User: The target is the activator of Hsp90 ATPase homologue 1/2-like C-terminal domain-containing protein from Hyphomicrobiales.
Target sequence: MSAATDRLGTFERRGDHIDVRFERLYRRPVDSVWKSLTEPARLADWMGQSYVEPFVGGRYETMLDGLKPMRGRVRIWEPPTLLEYDWHSDHAPVSVARWELAPAGAGTRVVFEHRGMPYANSNLMLPGWHVYLAHLGVVLDGAPPGSFETAWRGMQDVYARRYALQDLRREP
Starting binder sequence: MSLEILRAYRVILDDGNPAYVFLIRNGDTYIVLIIFYDGERWRAVRHEFKDRASAEKQLRFFLESRAEEVREVL
Every structure and every binding outcome discussed here is computed, not measured. In the first step, Phe36→Tyr and Phe61→Tyr go into the binder together. Are they predicted to strengthen its hold on the target?

Reply: No, predicted binding gets much weaker, so the starting design remains the parent, meaning the best design so far. In the parent, the binder's Phe36, on a strand, rests against target Glu53, while its Phe61, on the helix, sits against target Gln49, Ser50 and Met63. With both tyrosines, the model finds no dependable placement, so there are no new contacts to compare. Each replacement adds a polar hydroxyl to a greasy ring, which may suit these spots poorly, but the pair can't be separated.

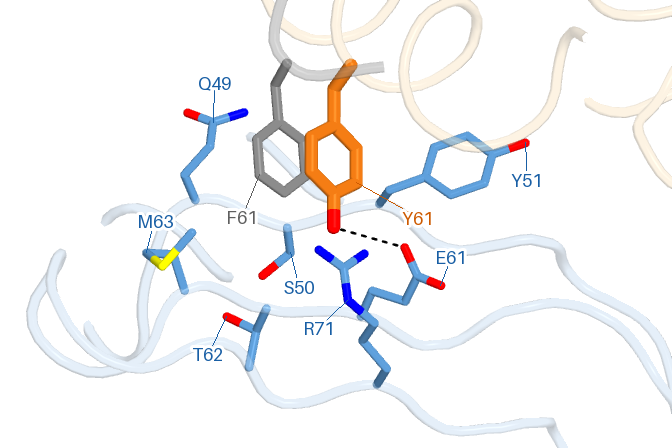
Close-up of Phe61→Tyr, with the old side chain gray, the new one orange and target residues including Gln49, Ser50 and Met63 blue. Here and below, any dashes link polar atoms that lie close in one sampled model; the text follows the consensus of the predictions, so the two can differ.

User: Next come His47→Met and Phe62→Val. Would that variant be preferred over the parent, by prediction?

Reply: No, the parent is predicted to bind far better and stays in place. The binder's His47, on a strand, touches target Pro40, Tyr51 and Val52, and its side chain hydrogen-bonds to the backbone of Val52. Phe62, on the helix, lies against target Tyr51. The variant has no trustworthy pose. Methionine can't replace the histidine's hydrogen bond, and valine offers less surface than phenylalanine; either loss could contribute.

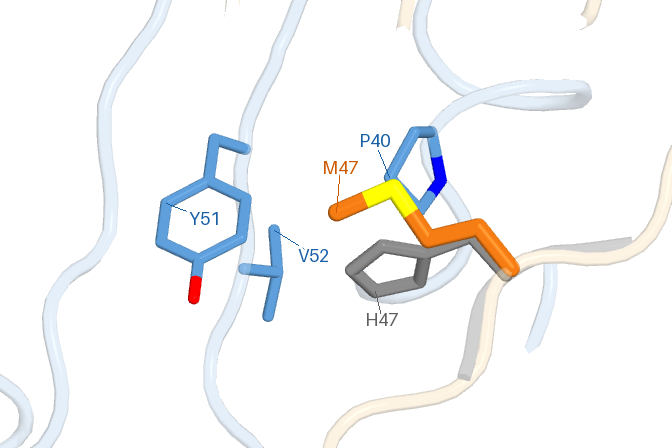
Close-up of His47→Met laid onto the earlier design's pose, with target Pro40, Tyr51 and Val52.

User: The third step combines Asp14→Ser, Phe61→Arg and Phe62→His. Is the variant expected to bind more tightly or more loosely than the parent?

Reply: Much more loosely, so the parent is unchanged. Asp14 sits in a binder loop and has no steady contact with the target. Phe61 and Phe62 are neighbours on the helix, covering target Gln49, Ser50 and Met63 in one case and Tyr51 in the other. Again the model can't place the variant reliably. Trading two nonpolar aromatics for a charged arginine and a polar histidine probably costs greasy contact, though the three changes arrive together.

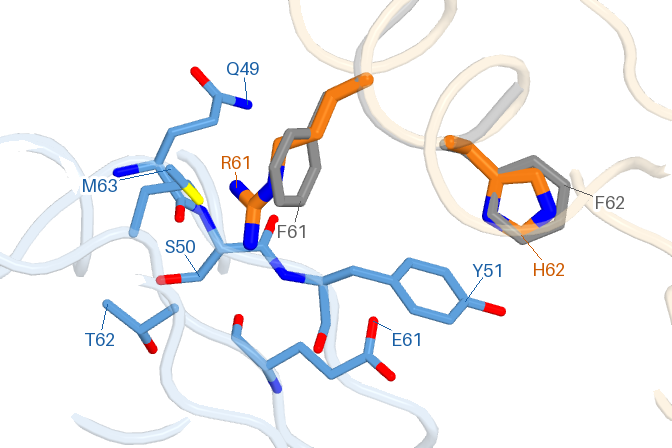
Close-up of Phe61→Arg and Phe62→His laid onto the earlier design's pose, with target residues including Gln49, Tyr51 and Met63.

User: What about Arg43→His with Ser65→Val? Does the pair strengthen predicted binding?

Reply: No, it is predicted to weaken binding greatly, and the parent stands. Arg43, on a binder strand, lies against target Phe55. Ser65, on the helix, only just reaches target Arg71. No reliable pose emerges for the variant, so the contacts don't explain the drop or show which replacement matters more.

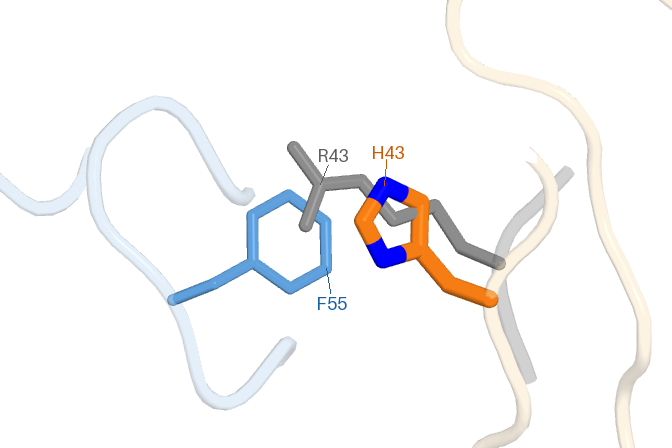
Close-up of Arg43→His beside target Phe55.

User: Now His47→Met and Phe62→Val return, joined by Ser65→Val. Would this trio be preferred over the parent?

Reply: No, the parent is again predicted to bind far better and is kept. The trio puts at risk His47's hydrogen bond to target Val52 and Phe62's contact with target Tyr51, as the pair did before. Adding valine at 65 doesn't rescue that pair: the model still gives no pose worth reading contacts from.

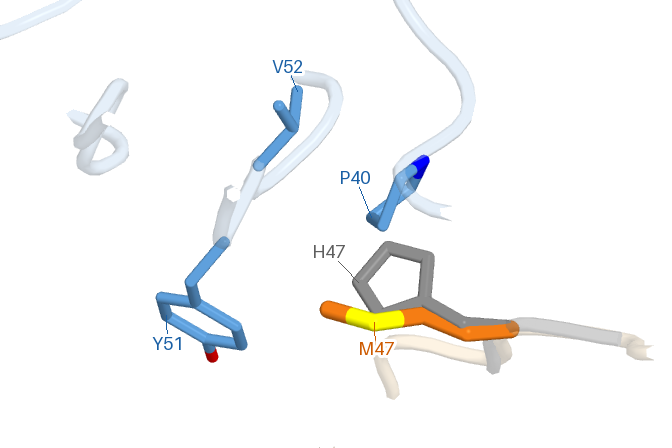
Close-up of His47→Met laid onto the earlier design's pose, with target Pro40, Tyr51 and Val52.

User: The next step joins Arg46→Glu, Ser65→Val and Leu74→Val. Is this variant predicted to bind more tightly or more loosely?

Reply: More tightly than the parent, so all three replacements carry forward. Position 46, on a strand, and position 74, in a loop, have no steady target contact before or after. Position 65 does change: serine's faint touch on target Arg71 gives way to valine resting against target Glu61. Nearby, the binder's Arg66 gains contact with target Tyr51, while His47 loses its packing against Val52 but keeps its hydrogen bond there. Valine's larger nonpolar surface may help, but the trio isn't separated.

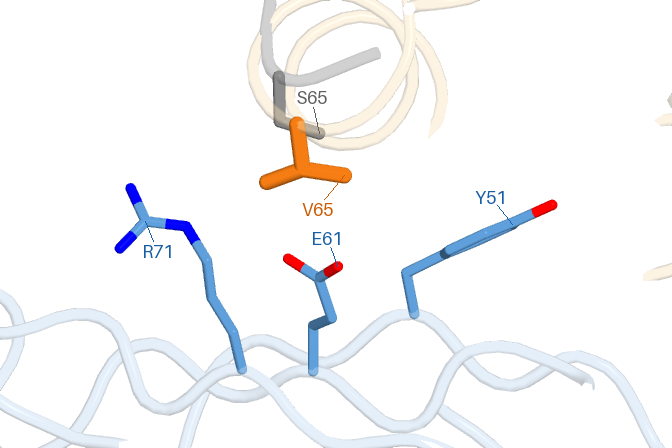
Close-up of Ser65→Val, with target Tyr51, Glu61 and Arg71.

User: On that new parent, does Glu64→Tyr alone strengthen predicted binding?

Reply: Yes, it is predicted to strengthen binding, and the variant becomes the parent. Glu64 sits on the binder's helix without a steady target contact. Tyrosine in its place reaches target Met63 and Pro69, both in loops. A broad aromatic ring suits those nonpolar side chains, which likely explains the gain. As the only replacement, it gets the credit.

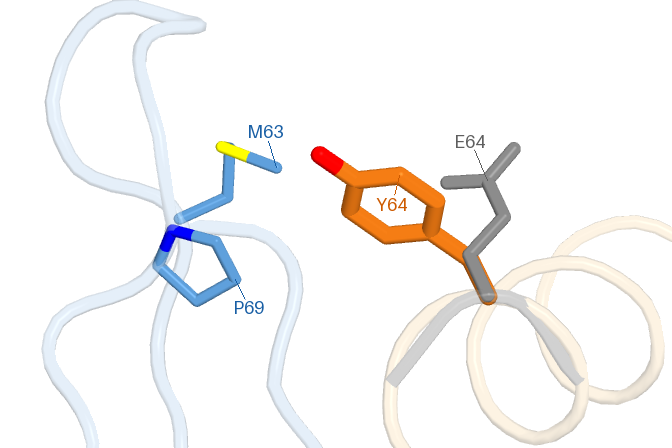
Close-up of Glu64→Tyr, with target Met63 and Pro69.

User: Would an Ile5→Thr variant be preferred over this parent?

Reply: No; neither is predicted to bind better, and the parent stays. Residue 5 is on the binder's first strand and has no steady target contact as isoleucine or as threonine. A change there has little direct way to affect the interface, which fits the flat result.

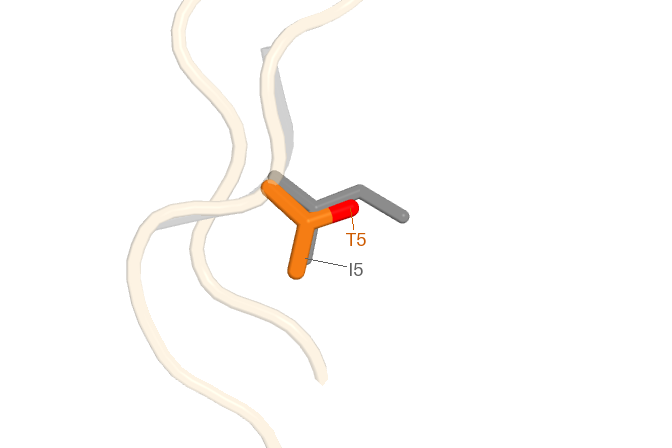
Close-up of Ile5→Thr, where no target residue is close enough to be drawn.

User: The next step brings Phe49→Tyr, Phe61→Tyr and Arg66→Leu together. Tighter or looser than the parent, by prediction?

Reply: Much looser, so the parent holds. This time the contacts can be read. Position 49, on a strand, still rests against target Ala41. Tyr61 keeps target Gln49, Ser50 and Met63 but loses Tyr51. At position 66, on the helix, arginine had a salt bridge to target Glu53 and touched Tyr51 and Arg59; leucine keeps only Tyr51. Losing that charge pairing is a plausible cost, even though the arginine also sat near the like-charged Arg59. The step doesn't isolate it.

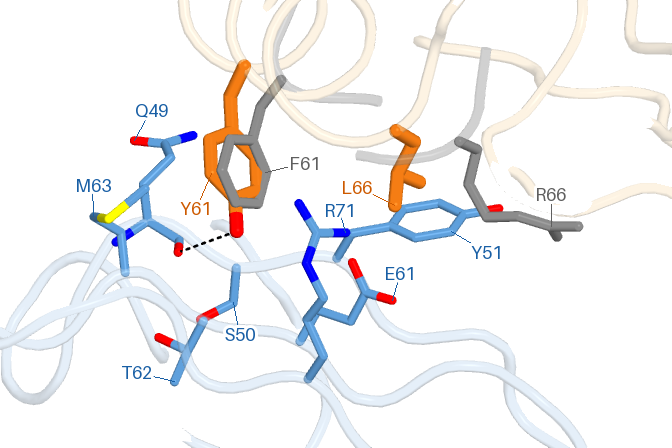
Close-up of Phe61→Tyr and Arg66→Leu, with target residues including Gln49, Tyr51 and Met63.

User: And Phe61→His by itself: does it strengthen predicted binding?

Reply: No, predicted binding becomes much weaker, and the parent remains. Here Phe61 touches target Gln49, Ser50, Tyr51 and Met63. With histidine, the model loses any dependable pose. Nothing else changes, so the drop belongs to this position. Histidine is smaller and more polar than phenylalanine, which probably makes it a poor partner for Tyr51 and Met63.

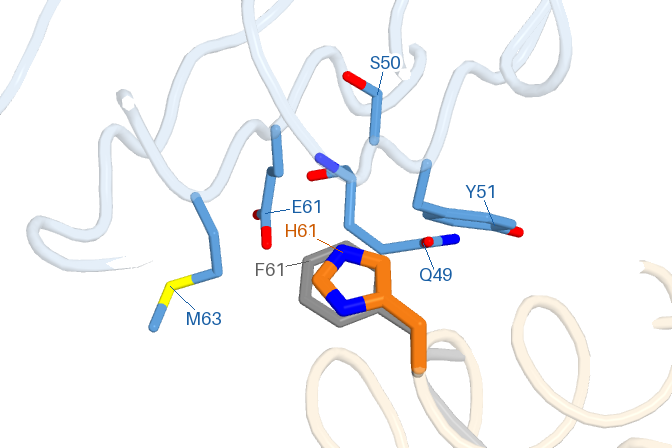
Close-up of Phe61→His, with target residues including Gln49, Ser50, Tyr51 and Met63.

User: Next, Ile34→Val is paired with Gln58→Asn. Would that variant be preferred over the parent?

Reply: Yes, it is predicted to bind better, and both replacements carry forward. Position 34, on a strand, goes from resting on target Tyr51 to only grazing it. On the helix, Gln58 had touched target Pro40 and hydrogen-bonded to Gln49 and to the backbone of Ser50; Asn58 keeps only the Ser50 bond. Other binder residues gain: His47 packs against Val52 again, Phe49 adds Pro40, and Phe61 adds Glu61, though Val65 leaves Tyr51. Two shorter side chains may let neighbours settle closer, but which one matters is open.

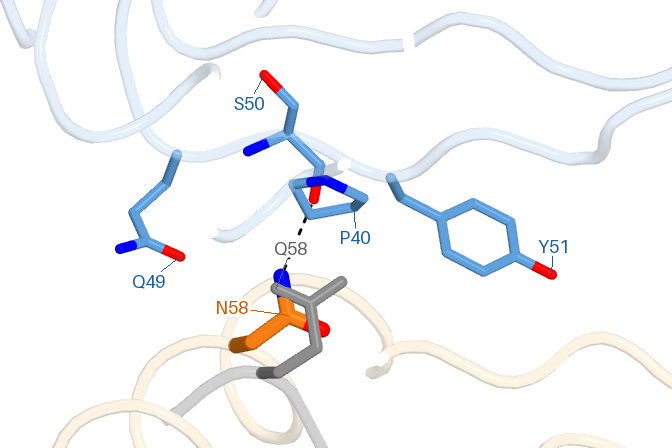
Close-up of Gln58→Asn, with target Pro40, Gln49, Ser50 and Tyr51.

User: On this parent, consider Tyr37→Trp, His47→Met and Phe62→Val. Is the variant expected to bind more tightly or more loosely?

Reply: Neither; it is predicted to bind about as well, and the parent is kept. Position 37, on a strand, makes no steady target contact either way. Met47 gives up the hydrogen bond and packing at target Val52, keeps Pro40 and gains Tyr51. Val62 still rests on Tyr51. Methionine's nonpolar contact may offset the lost hydrogen bond. The same replacements at 47 and 62 fell far behind on the starting design, so the surrounding sequence seems to matter.

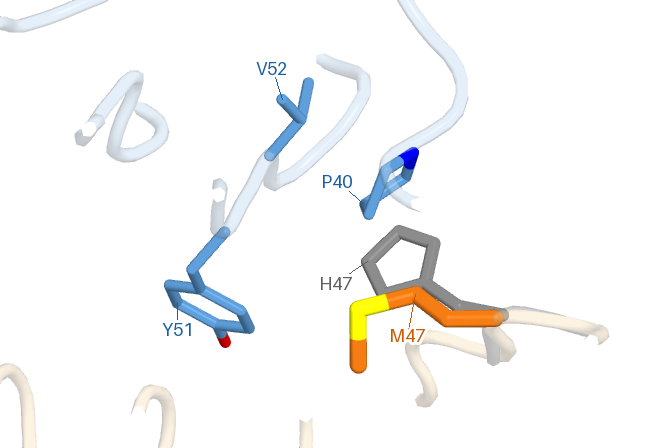
Close-up of His47→Met, with target Pro40, Tyr51 and Val52.

User: Does combining Tyr37→Trp, Arg43→His and His47→Arg strengthen predicted binding?

Reply: No, it is predicted to weaken binding greatly, and the parent stays. Trp37 again has no steady target contact, and His43 still lies against target Phe55, as arginine did. The visible loss is at 47: arginine keeps Pro40 but drops both the packing and the hydrogen bond at Val52. Unlike methionine, it picks up no Tyr51 contact in exchange. That makes Arg47 the likeliest problem, not a proven one.

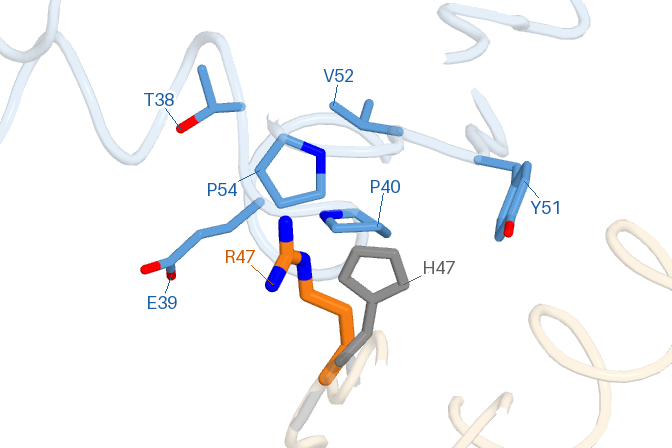
Close-up of His47→Arg, with target residues including Pro40, Tyr51 and Val52.

User: Would a variant with Phe49→Val, Asn58→Gln and Val65→Asn be preferred over the parent?

Reply: No, the parent is predicted to bind far better and remains. Its Phe49 covers target Pro40 and Ala41, and Asn58 hydrogen-bonds to the backbone of Ser50. Val65 rests on Glu61 and Pro69, while its own backbone hydrogen-bonds to Arg71. The variant has no reliable pose. Less bulk at 49 and a polar side chain at 65 could both hurt nonpolar contact, but the step doesn't divide the blame.

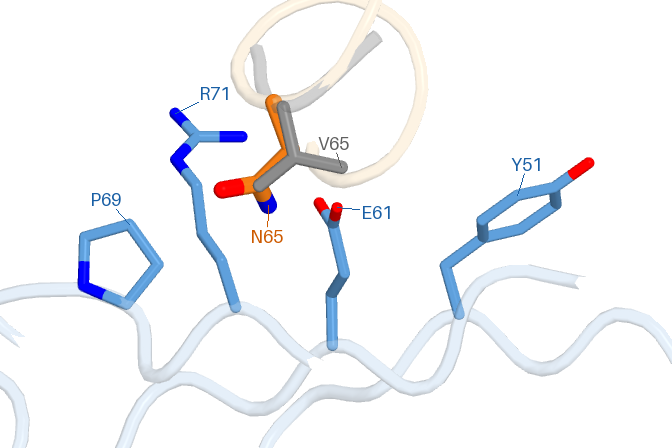
Close-up of Val65→Asn laid onto the earlier design's pose, with target Tyr51, Glu61, Pro69 and Arg71.

User: And Arg43→His with His47→Met: tighter or looser than the parent, by prediction?

Reply: Neither; predicted binding is about the same, so the parent is unchanged. His43 keeps arginine's contact with target Phe55. Met47 again swaps its hold on Val52 for Tyr51 while keeping Pro40. Both side chains at 43 can sit against an aromatic ring, which fits the even result.

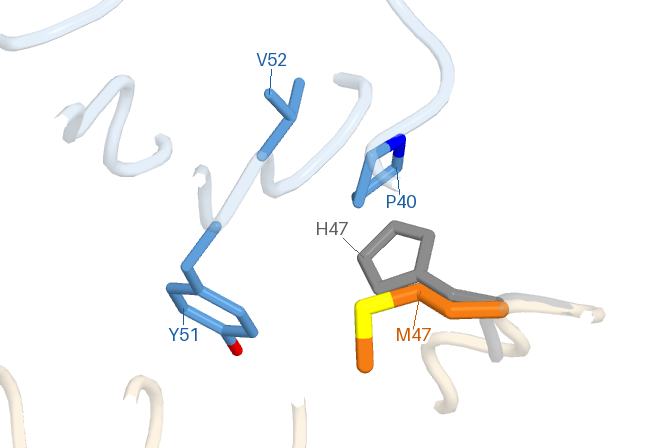
Close-up of His47→Met, with target Pro40, Tyr51 and Val52.

User: Which design comes out best overall, and what does this target want from a binder?

Reply: The best is the parent that gained Ile34→Val and Gln58→Asn, which also carries Arg46→Glu, Glu64→Tyr, Ser65→Val and Leu74→Val. It is predicted to bind far better than the starting design.
Final binder sequence: MSLEILRAYRVILDDGNPAYVFLIRNGDTYIVLVIFYDGERWRAVEHEFKDRASAEKNLRFFLYVRAEEVREVV

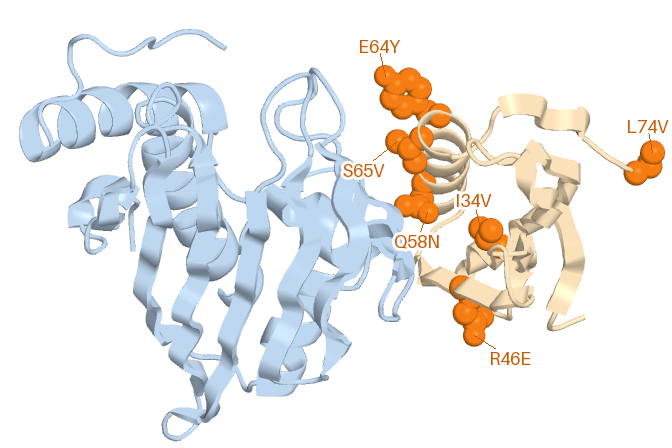
The whole final complex, with the target pale blue, the binder pale orange and the side chains that differ from the start shown as orange spheres.

The predictions favor a binder helix that lays nonpolar, mostly aromatic side chains across the target. Position 61 is the clearest case: phenylalanine spans Gln49 through Met63, histidine alone is very costly, and tyrosine and arginine appear only in losing combinations. Position 64 wants a broad aromatic such as tyrosine for Met63 and Pro69. Position 65 seems to suit a small nonpolar side chain; valine is in one winning set, but also in two losing ones on the starting design. Position 62 favors a nonpolar side chain against Tyr51, with valine tolerated only in the improved design.

Polar groups help where they have a partner. Arg66 pairs with Glu53 and is probably worth keeping, and Asn58 holds the backbone of Ser50. On the strands, phenylalanine at 49 covers Pro40 and Ala41, and both replacements tried there sit in losing sets. Phenylalanine at 36, beside Glu53, is likewise the safer choice. Position 43 accepts arginine or histidine against Phe55, and position 47 accepts histidine or methionine in the improved design, while arginine at 47 looks risky. Above all, avoid putting polar or charged side chains in place of Phe61, and expect little from position 5, which lies away from the target.